A leucine on a loop of the bacterial [ribosomal protein bS18]-alanine N-acetyltransferase lies where the heavy chain (HC) and light chain (LC) of a designed antibody Fv meet, and both chains fold side chains around it. The rest of the site spreads over neighbouring strands, loops and helices, mixing aromatic surfaces with charged groups. All structures and outcomes described here come from prediction, with no measured affinity behind them.

The target sequence is: MTPSDVPEVARIETTAFSTPWSEETFNSLLKRSGVELWVAEWGDELAAYAILWKVLDEGELANIAVRCDLRGRGIGSGLLSRMLEVAEDSGVRSLYLEVRESNGLAREMYARRGFHEIGVRKGYYEGPREDARVLKKSLAGA

The starting Fv is: VH: QITLKESGPTLVKPTQTLTLTCTVSGFSLLLYPVHWIRQPPGKALEWLGVIYHRGDPVYNAAFMSRLTITKDNSKNQVVLTMNNMDPVDTATYYCARSGVILFLLEYWGQGTLVTVSS VL: DIQMTQSPSSLSASVGDRVTITCKASQDINDLVAWYQQKPGKAPKLLIYDASTRYTGVPDRFSGSGYGTDFTFTISSLQPEDIATYFCQQYYGNFLTFGQGTKLEIK

The predicted pose of the binder on its target:
Amino acid sequence: MTPSDVPEVARIETTAFSTPWSEETFNSLLKRSGVELWVAEWGDELAAYAILWKVLDEGELANIAVRCDLRGRGIGSGLLSRMLEVAEDSGVRSLYLEVRESNGLAREMYARRGFHEIGVRKGYYEGPREDARVLKKSLAGA
Amino acid sequence: QITLKESGPTLVKPTQTLTLTCTVSGFSLLLYPVHWIRQPPGKALEWLGVIYHRGDPVYNAAFMSRLTITKDNSKNQVVLTMNNMDPVDTATYYCARSGVILFLLEYWGQGTLVTVSS
Amino acid sequence: DIQMTQSPSSLSASVGDRVTITCKASQDINDLVAWYQQKPGKAPKLLIYDASTRYTGVPDRFSGSGYGTDFTFTISSLQPEDIATYFCQQYYGNFLTFGQGTKLEIK
Repeated sequence: MTPSDVPEVARIETTAFSTPWSEETFNSLLKRSGVELWVAEWGDELAAYAILWKVLDEGELANIAVRCDLRGRGIGSGLLSRMLEVAEDSGVRSLYLEVRESNGLAREMYARRGFHEIGVRKGYYEGPREDARVLKKSLAGA
Repeated sequence: QITLKESGPTLVKPTQTLTLTCTVSGFSLLLYPVHWIRQPPGKALEWLGVIYHRGDPVYNAAFMSRLTITKDNSKNQVVLTMNNMDPVDTATYYCARSGVILFLLEYWGQGTLVTVSS
Repeated sequence: DIQMTQSPSSLSASVGDRVTITCKASQDINDLVAWYQQKPGKAPKLLIYDASTRYTGVPDRFSGSGYGTDFTFTISSLQPEDIATYFCQQYYGNFLTFGQGTKLEIK
């Protein structure tokens, strides 16, 4: 992710979250060490972004979002593959993420990638109010 | 270096409002939730609530009616406000950082004593 | 709410002894348990997470085990600097809860 990406990333953010980050927020994150900020393009258009950072010796994939009009093209899956590589290269033991309970397609896709359900955050999401499933993937061969 | 520091110590009279400020350094409140936890003398830790990285607070139901957690990302401050203090609320109050997904309290403030007495 | 019942409430042991502390969760929480050490007047320090994983820099005499509802924390050979109160914590739900604590003293 570069500063020139931020306007479109922020636009995707407003469609994905009820409390979206501003452009100023994304610009400040670009300057921080220990935060991985990635985008995916479809043709010449920015289509998706993801955010990864460390907690303890573990990775958190805090955001992964695809432009609504470009979903269903494998863009999110491809970006996830890249984020898994980034996490492995960083030497973290496991990668964690959250997904809406109702998002069966994403949960199935994550399961195929070796993510397992480890917990539930009741009422975590808004618009509409919904539980989150907490998923974990082990990255080490242990 | 990651640090959290609670304001205080504080003496509060019964029925008054407590306000505590947690000042953080070495990490961004844009990325990390901050929790408030308290410990009455000689007793177990009690989780009060969390403010998520995006600014949404979640409260322990036992305190929800009188508890507010807010933050100012530009000032690196998280603020706890608790109304209608009672002597049973006397405790050491901590702020602590976790991940968004892993609610593991890796970094803690030193704690601040809040005494509620007339 | 997920309750964490910790035992014993206090324990006295000699240097070199094996010490065992248990926590029981009121529901299945998988392995989402952490263990903390708290010395008098200090904030808790994370020792163990995911039931059995040592946090970075924690000596290997500290260990944890368990899955589901029953969890164990062990100090394999007690050292003088291990005088503290030890707590379990669950992080399965939205709402963190802690065990009551075990005060460990050395004879």

Numbering runs sequentially along each chain and follows no antibody convention. Each trial edits the best design so far, called the parent, and is judged against it.

Trial 1 combines HC F103Y with LC G93T. In the parent, HC F103 of CDR-H3 rests against target R121, while LC G93 of CDR-L3 only grazes target V120 and R121. Predicted binding is stronger, and both edits are carried forward. The new residues make the same contacts as the old ones, so the interface offers no clear explanation, and neither edit can be credited alone.

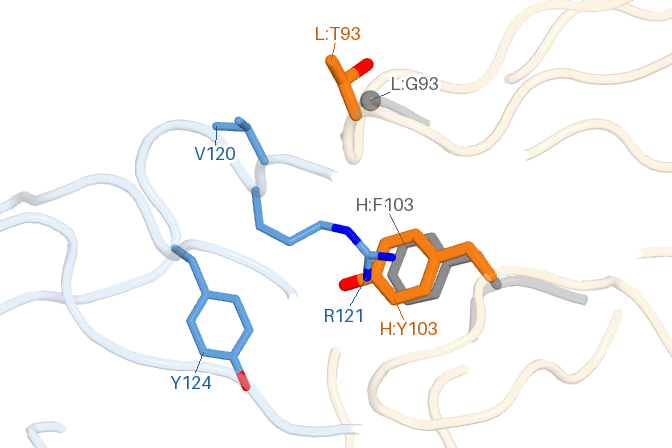
HC F103Y and LC G93T beside target V120, R121 and Y124, with old side chains in gray, new ones in orange and target residues in blue. Throughout, dashed lines are the polar contacts of just the one model drawn; the description keeps to bonds found in a majority of the models.

Trial 2 makes LC Y92T/N94D in CDR-L3. LC Y92 lies over target I118 and G119 and shares a main-chain hydrogen bond with V120; LC N94 touches target R121 and hydrogen-bonds to the backbone of K122. The calculation strongly disfavors the pair, and the parent stays. The variant cannot be placed reliably on the target, so its contacts are unknown. Threonine may cover too little of the strand, or aspartate may fail to replace the hydrogen-bond donor of asparagine.

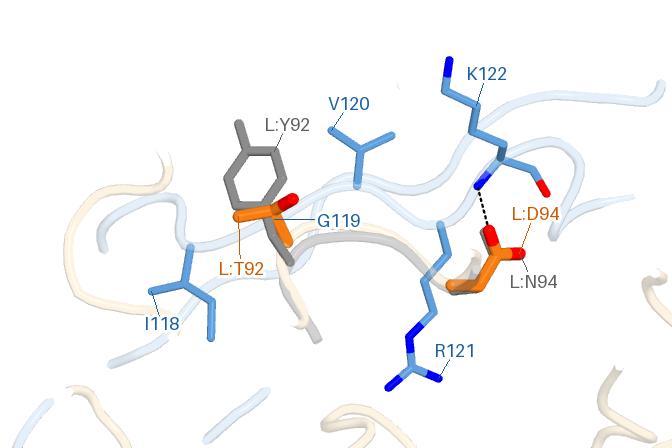
LC Y92T/N94D along the target segment from I118 to K122.

In trial 3, HC E106D shortens an acidic CDR-H3 side chain that leans on target L56. The edit is predicted to improve binding and joins the parent. Aspartate keeps that contact, and HC L102 now reaches target V55. With the charge unchanged, the shorter side chain may let the loop settle more comfortably.

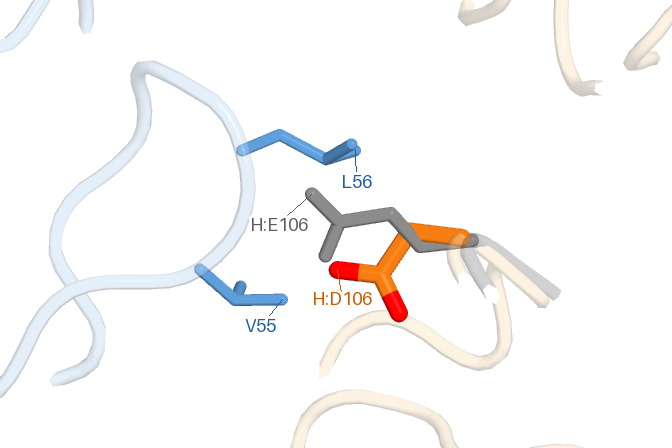
HC E106D next to target V55 and L56.

Trial 4 introduces HC L31Q in CDR-H1, where the leucine contacts target L29 and W53 and its backbone hydrogen-bonds to W53. The calculation favors glutamine, which is retained. Of those interactions it keeps only the packing against W53. Elsewhere, HC R54 loses a hydrogen bond to target N63, and HC L102 leaves target V55. These losses do not explain the gain, although a polar amide might suit a partly exposed position better than leucine does.

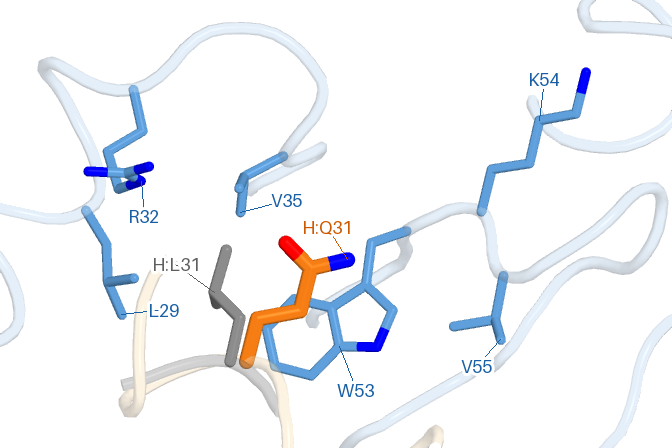
HC L31Q among target L29, R32, V35, W53, K54 and V55.

Trial 5, LC N94E, replaces the asparagine that meets target R121 and the backbone of K122. Predicted binding is essentially unchanged, and the parent is kept. Glutamate reproduces both contacts but forms no salt bridge with these basic residues. A negative charge therefore seems tolerable here without being useful, though the shorter aspartate of trial 2 need not behave alike.

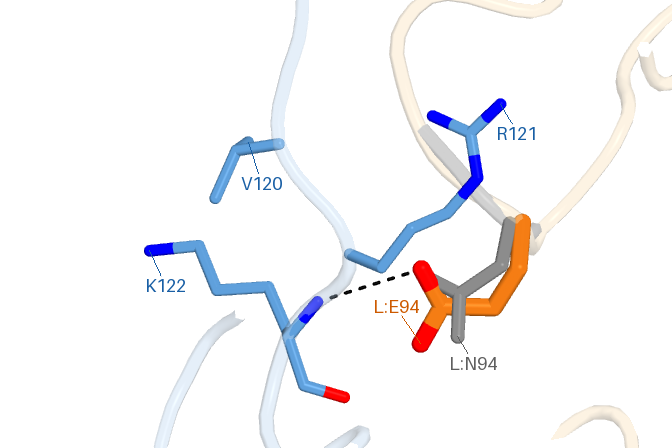
LC N94E with target V120, R121 and K122.

Trial 6 makes HC Y32F/R54S. HC Y32 sits against target V55, while HC R54 of CDR-H2 forms a salt bridge with target E13 and lies against F17 and W21. Predicted binding is much weaker, and the edits are dropped. Phenylalanine only brushes target V55, serine hardly reaches target T19, and HC L30 loses contact with target L29. Serine can supply neither the charge nor the long surface that arginine offers an acidic, aromatic patch. That is a plausible cause, but removal of the tyrosine hydroxyl may also contribute.

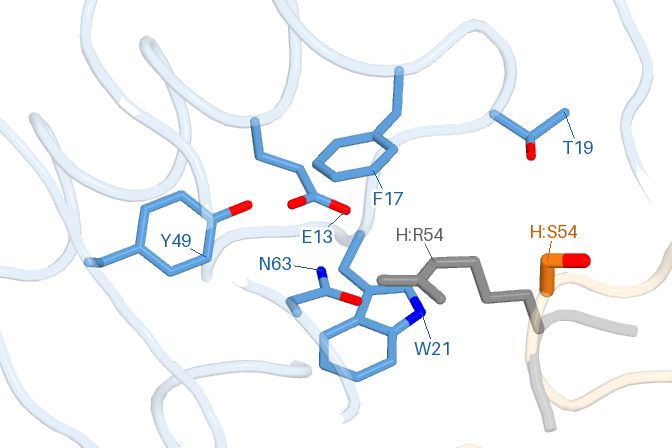
HC R54S facing target E13, F17, T19, W21, Y49 and N63.

Trial 7 pairs HC H53W with LC N94D. The CDR-H2 histidine touches target W21, and the asparagine engages target R121 and K122 as before. The combination is predicted to impair binding severely and is not adopted. No dependable model of the complex emerges. Tryptophan may be too bulky beside target W21, but LC N94D also appears in trial 2 and could contribute to both losses.

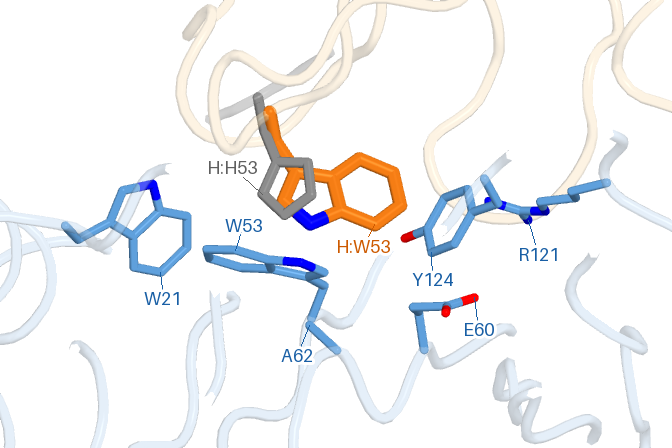
HC H53W amid target W21, W53, E60, R121 and Y124.

In trial 8, the edit is HC L102R. This CDR-H3 leucine lies against target E58 and Y96, with its backbone hydrogen-bonded to target E60. Arginine is heavily disfavored by the calculation, so leucine remains. The arginine forms a salt bridge with E58 and still touches Y96, and LC N94 gains contact with target K122, but the bond to E60 disappears. HC I101 also loses target E98, and LC D50 loses its links to target Y96 and K136. The long, charged side chain probably unsettles more of its surroundings than a new salt bridge can repay.

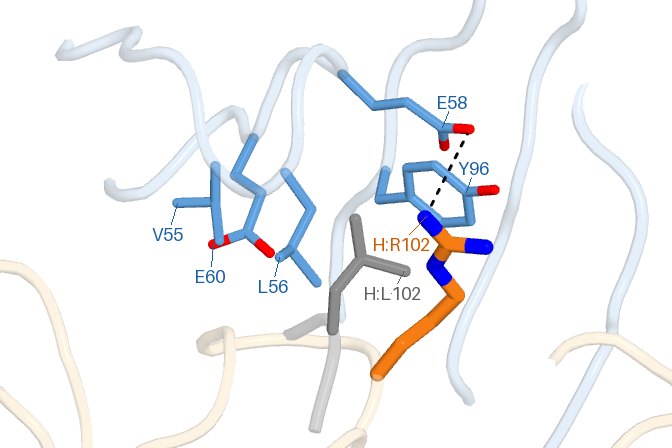
HC L102R near target V55, L56, E58, E60 and Y96.

Trial 9 makes LC N30D/D50F. LC N30 of CDR-L1 hydrogen-bonds to the backbone of target I118, and LC D50 of CDR-L2 has a hydrogen bond to target Y96 and a salt bridge with K136. Predicted binding is weaker, leaving the parent in place. The new aspartate only skims target E117 and I118, while phenylalanine settles against target E58 and Y96. Hydrogen bonds from LC Y49 to target E58 and from LC T56 to target D57 vanish, as does the contact of HC Y32 with target V55. Aromatic packing appears a poor exchange for this polar network, although the cost cannot be divided between the edits.

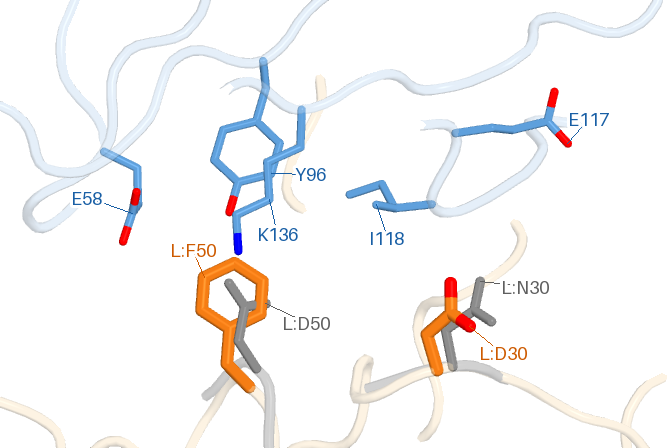
LC N30D/D50F with target E58, Y96, E117, I118 and K136.

Trial 10, LC Y91E, alters a CDR-L3 tyrosine that has only glancing contact with target R121. Predicted binding falls sharply, and the edit is set aside. Glutamate finds no consistent partner on the target. So small a change in contacts does not account for the result; the ring may instead support the neighbouring loops within the Fv.

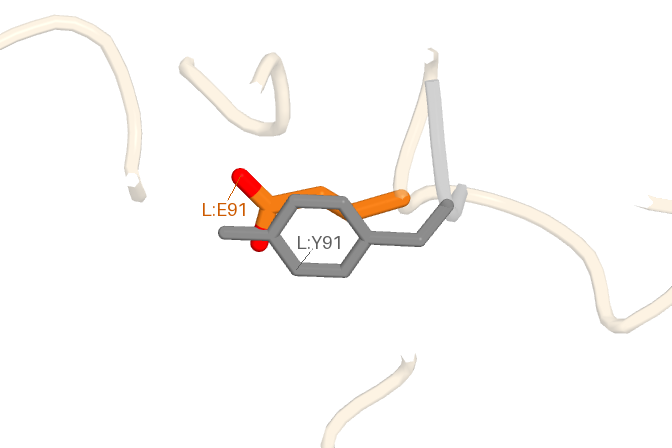
LC Y91E, with no target residue close enough to be drawn.

Trial 11 makes HC Y103L, replacing the tyrosine that has rested on target R121 since trial 1. This edit is predicted to improve binding and passes into the parent. Leucine contacts the same arginine, so an aromatic ring appears unnecessary. It may fit the aliphatic part of that side chain better, but the contacts do not distinguish the two residues.

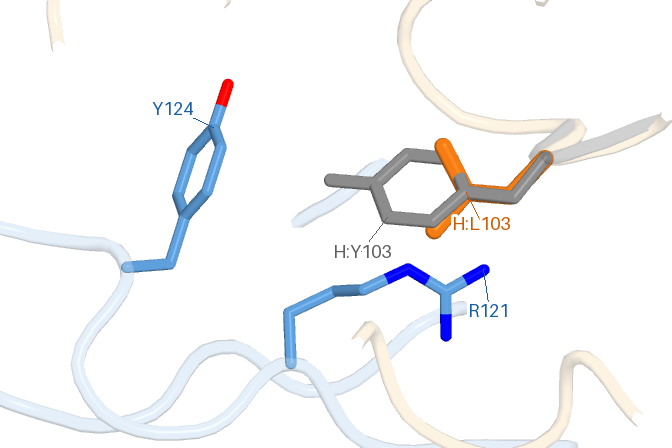
HC Y103L beside target R121 and Y124.

In trial 12, HC L104Y changes the adjacent leucine, which nestles against target L56. The calculation strongly disfavors it, and the parent stands. Tyrosine loses L56 and scarcely meets target E58. HC D106 also parts from target L56, HC L102 parts from target E58, and HC Q31 loses a hydrogen bond that it makes in this parent to the backbone of target K54. The larger ring probably does not fit the space around L56 and displaces nearby contacts.

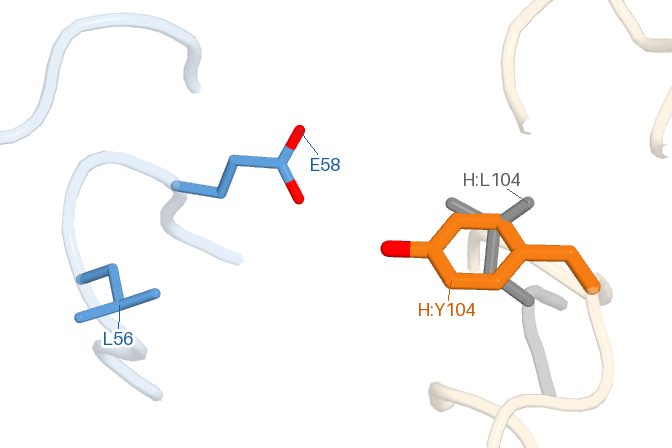
HC L104Y next to target L56 and E58.

Trial 13 makes HC L30M/Y32L in CDR-H1. HC L30 spans the target's helical residues T25 and L29, and HC Y32 touches target V55. Predicted binding is far weaker, and neither edit is kept. Methionine holds only T25, the new leucine makes marginal contact with target W53, V55 and E60, and HC Q31 again loses its bond to target K54. Both variants that replace HC Y32 fare badly, which suggests a role for tyrosine, but each carries a second edit.

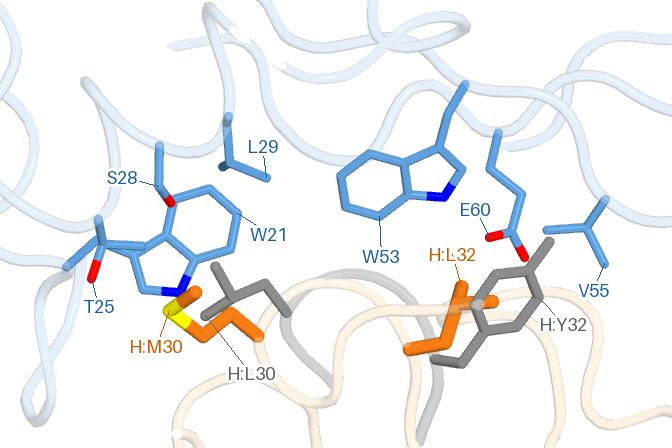
HC L30M/Y32L with target T25, L29, W53, V55 and E60 among the surrounding residues.

Trial 14 introduces HC R54P, removing the arginine that pairs with target E13 and lies against F17 and W21. The edit is predicted to impair binding, so arginine stays. Proline retains only W21, and HC D56 loses a hydrogen bond to target T19. New contacts from the HC H53 backbone to target W21 and from HC L102 to target V55 evidently do not compensate. As in trial 6, the charge and reach of arginine seem to matter, although proline may also reshape the loop.

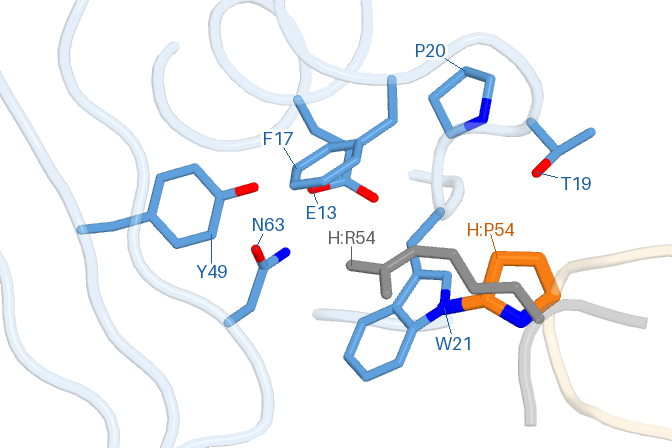
HC R54P facing target E13, F17, T19, P20 and W21.

Trial 15, HC Q31L, restores the starting residue in place of a glutamine that contacts target W53 and hydrogen-bonds to the backbone of K54. Predicted binding is weaker, and glutamine is retained. Leucine touches target L29 and W53, but its side chain cannot form that bond. The preference agrees with trial 4. Since the bond was not seen there, it is probably only part of the advantage of glutamine.

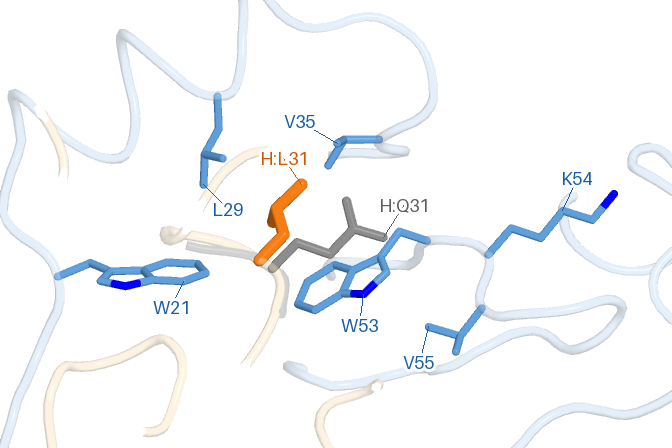
HC Q31L among target W21, L29, V35, W53, K54 and V55.

The best design overall is the parent established in trial 11, which carries HC L31Q/F103L/E106D and LC G93T. Its interface is modelled with confidence, and its predicted binding is much stronger than that of the start.

Its sequence is: VH: QITLKESGPTLVKPTQTLTLTCTVSGFSLLQYPVHWIRQPPGKALEWLGVIYHRGDPVYNAAFMSRLTITKDNSKNQVVLTMNNMDPVDTATYYCARSGVILLLLDYWGQGTLVTVSS VL: DIQMTQSPSSLSASVGDRVTITCKASQDINDLVAWYQQKPGKAPKLLIYDASTRYTGVPDRFSGSGYGTDFTFTISSLQPEDIATYFCQQYYTNFLTFGQGTKLEIK

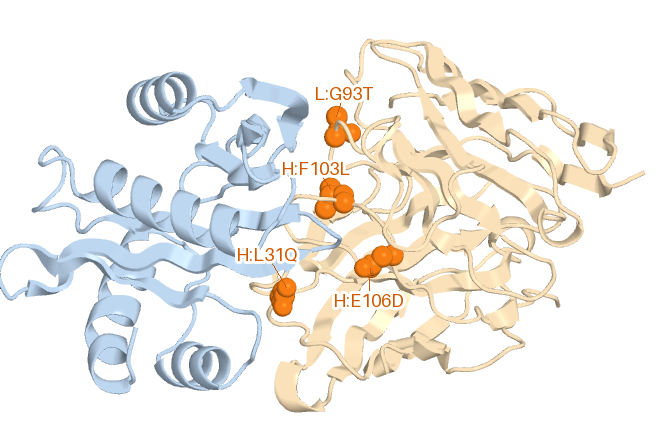
The whole final complex, with the target in pale blue, the binder in pale orange and side chains that differ from the start as orange spheres.

Against this target, the predictions favor an aliphatic CDR-H3. HC V100, I101 and L102 cover the target strands around W53, E58 and Y96 while their backbone hydrogen-bonds to E60. Leucine is preferred to tyrosine both at HC 103, against target R121, and at HC 104, against target L56, where aspartate is also preferred to glutamate at HC 106. Around this core, the calculation favors glutamine at HC 31 beside target W53, arginine at HC 54 for target E13, F17 and W21, and tyrosine at LC 91 despite its modest direct contact.

Paired edits give less certain support for keeping leucine at HC 30, histidine at HC 53, tyrosines at HC 32 and LC 92, and the polar contacts of LC N30 and D50. LC 94 accepts asparagine or glutamate, whereas aspartate appears only in disfavored pairs. The predictions argue most clearly against a positive charge at HC 102, a negative charge at LC 91 and a bulky ring at HC 104, and more generally against new contacts gained at the expense of the surrounding network.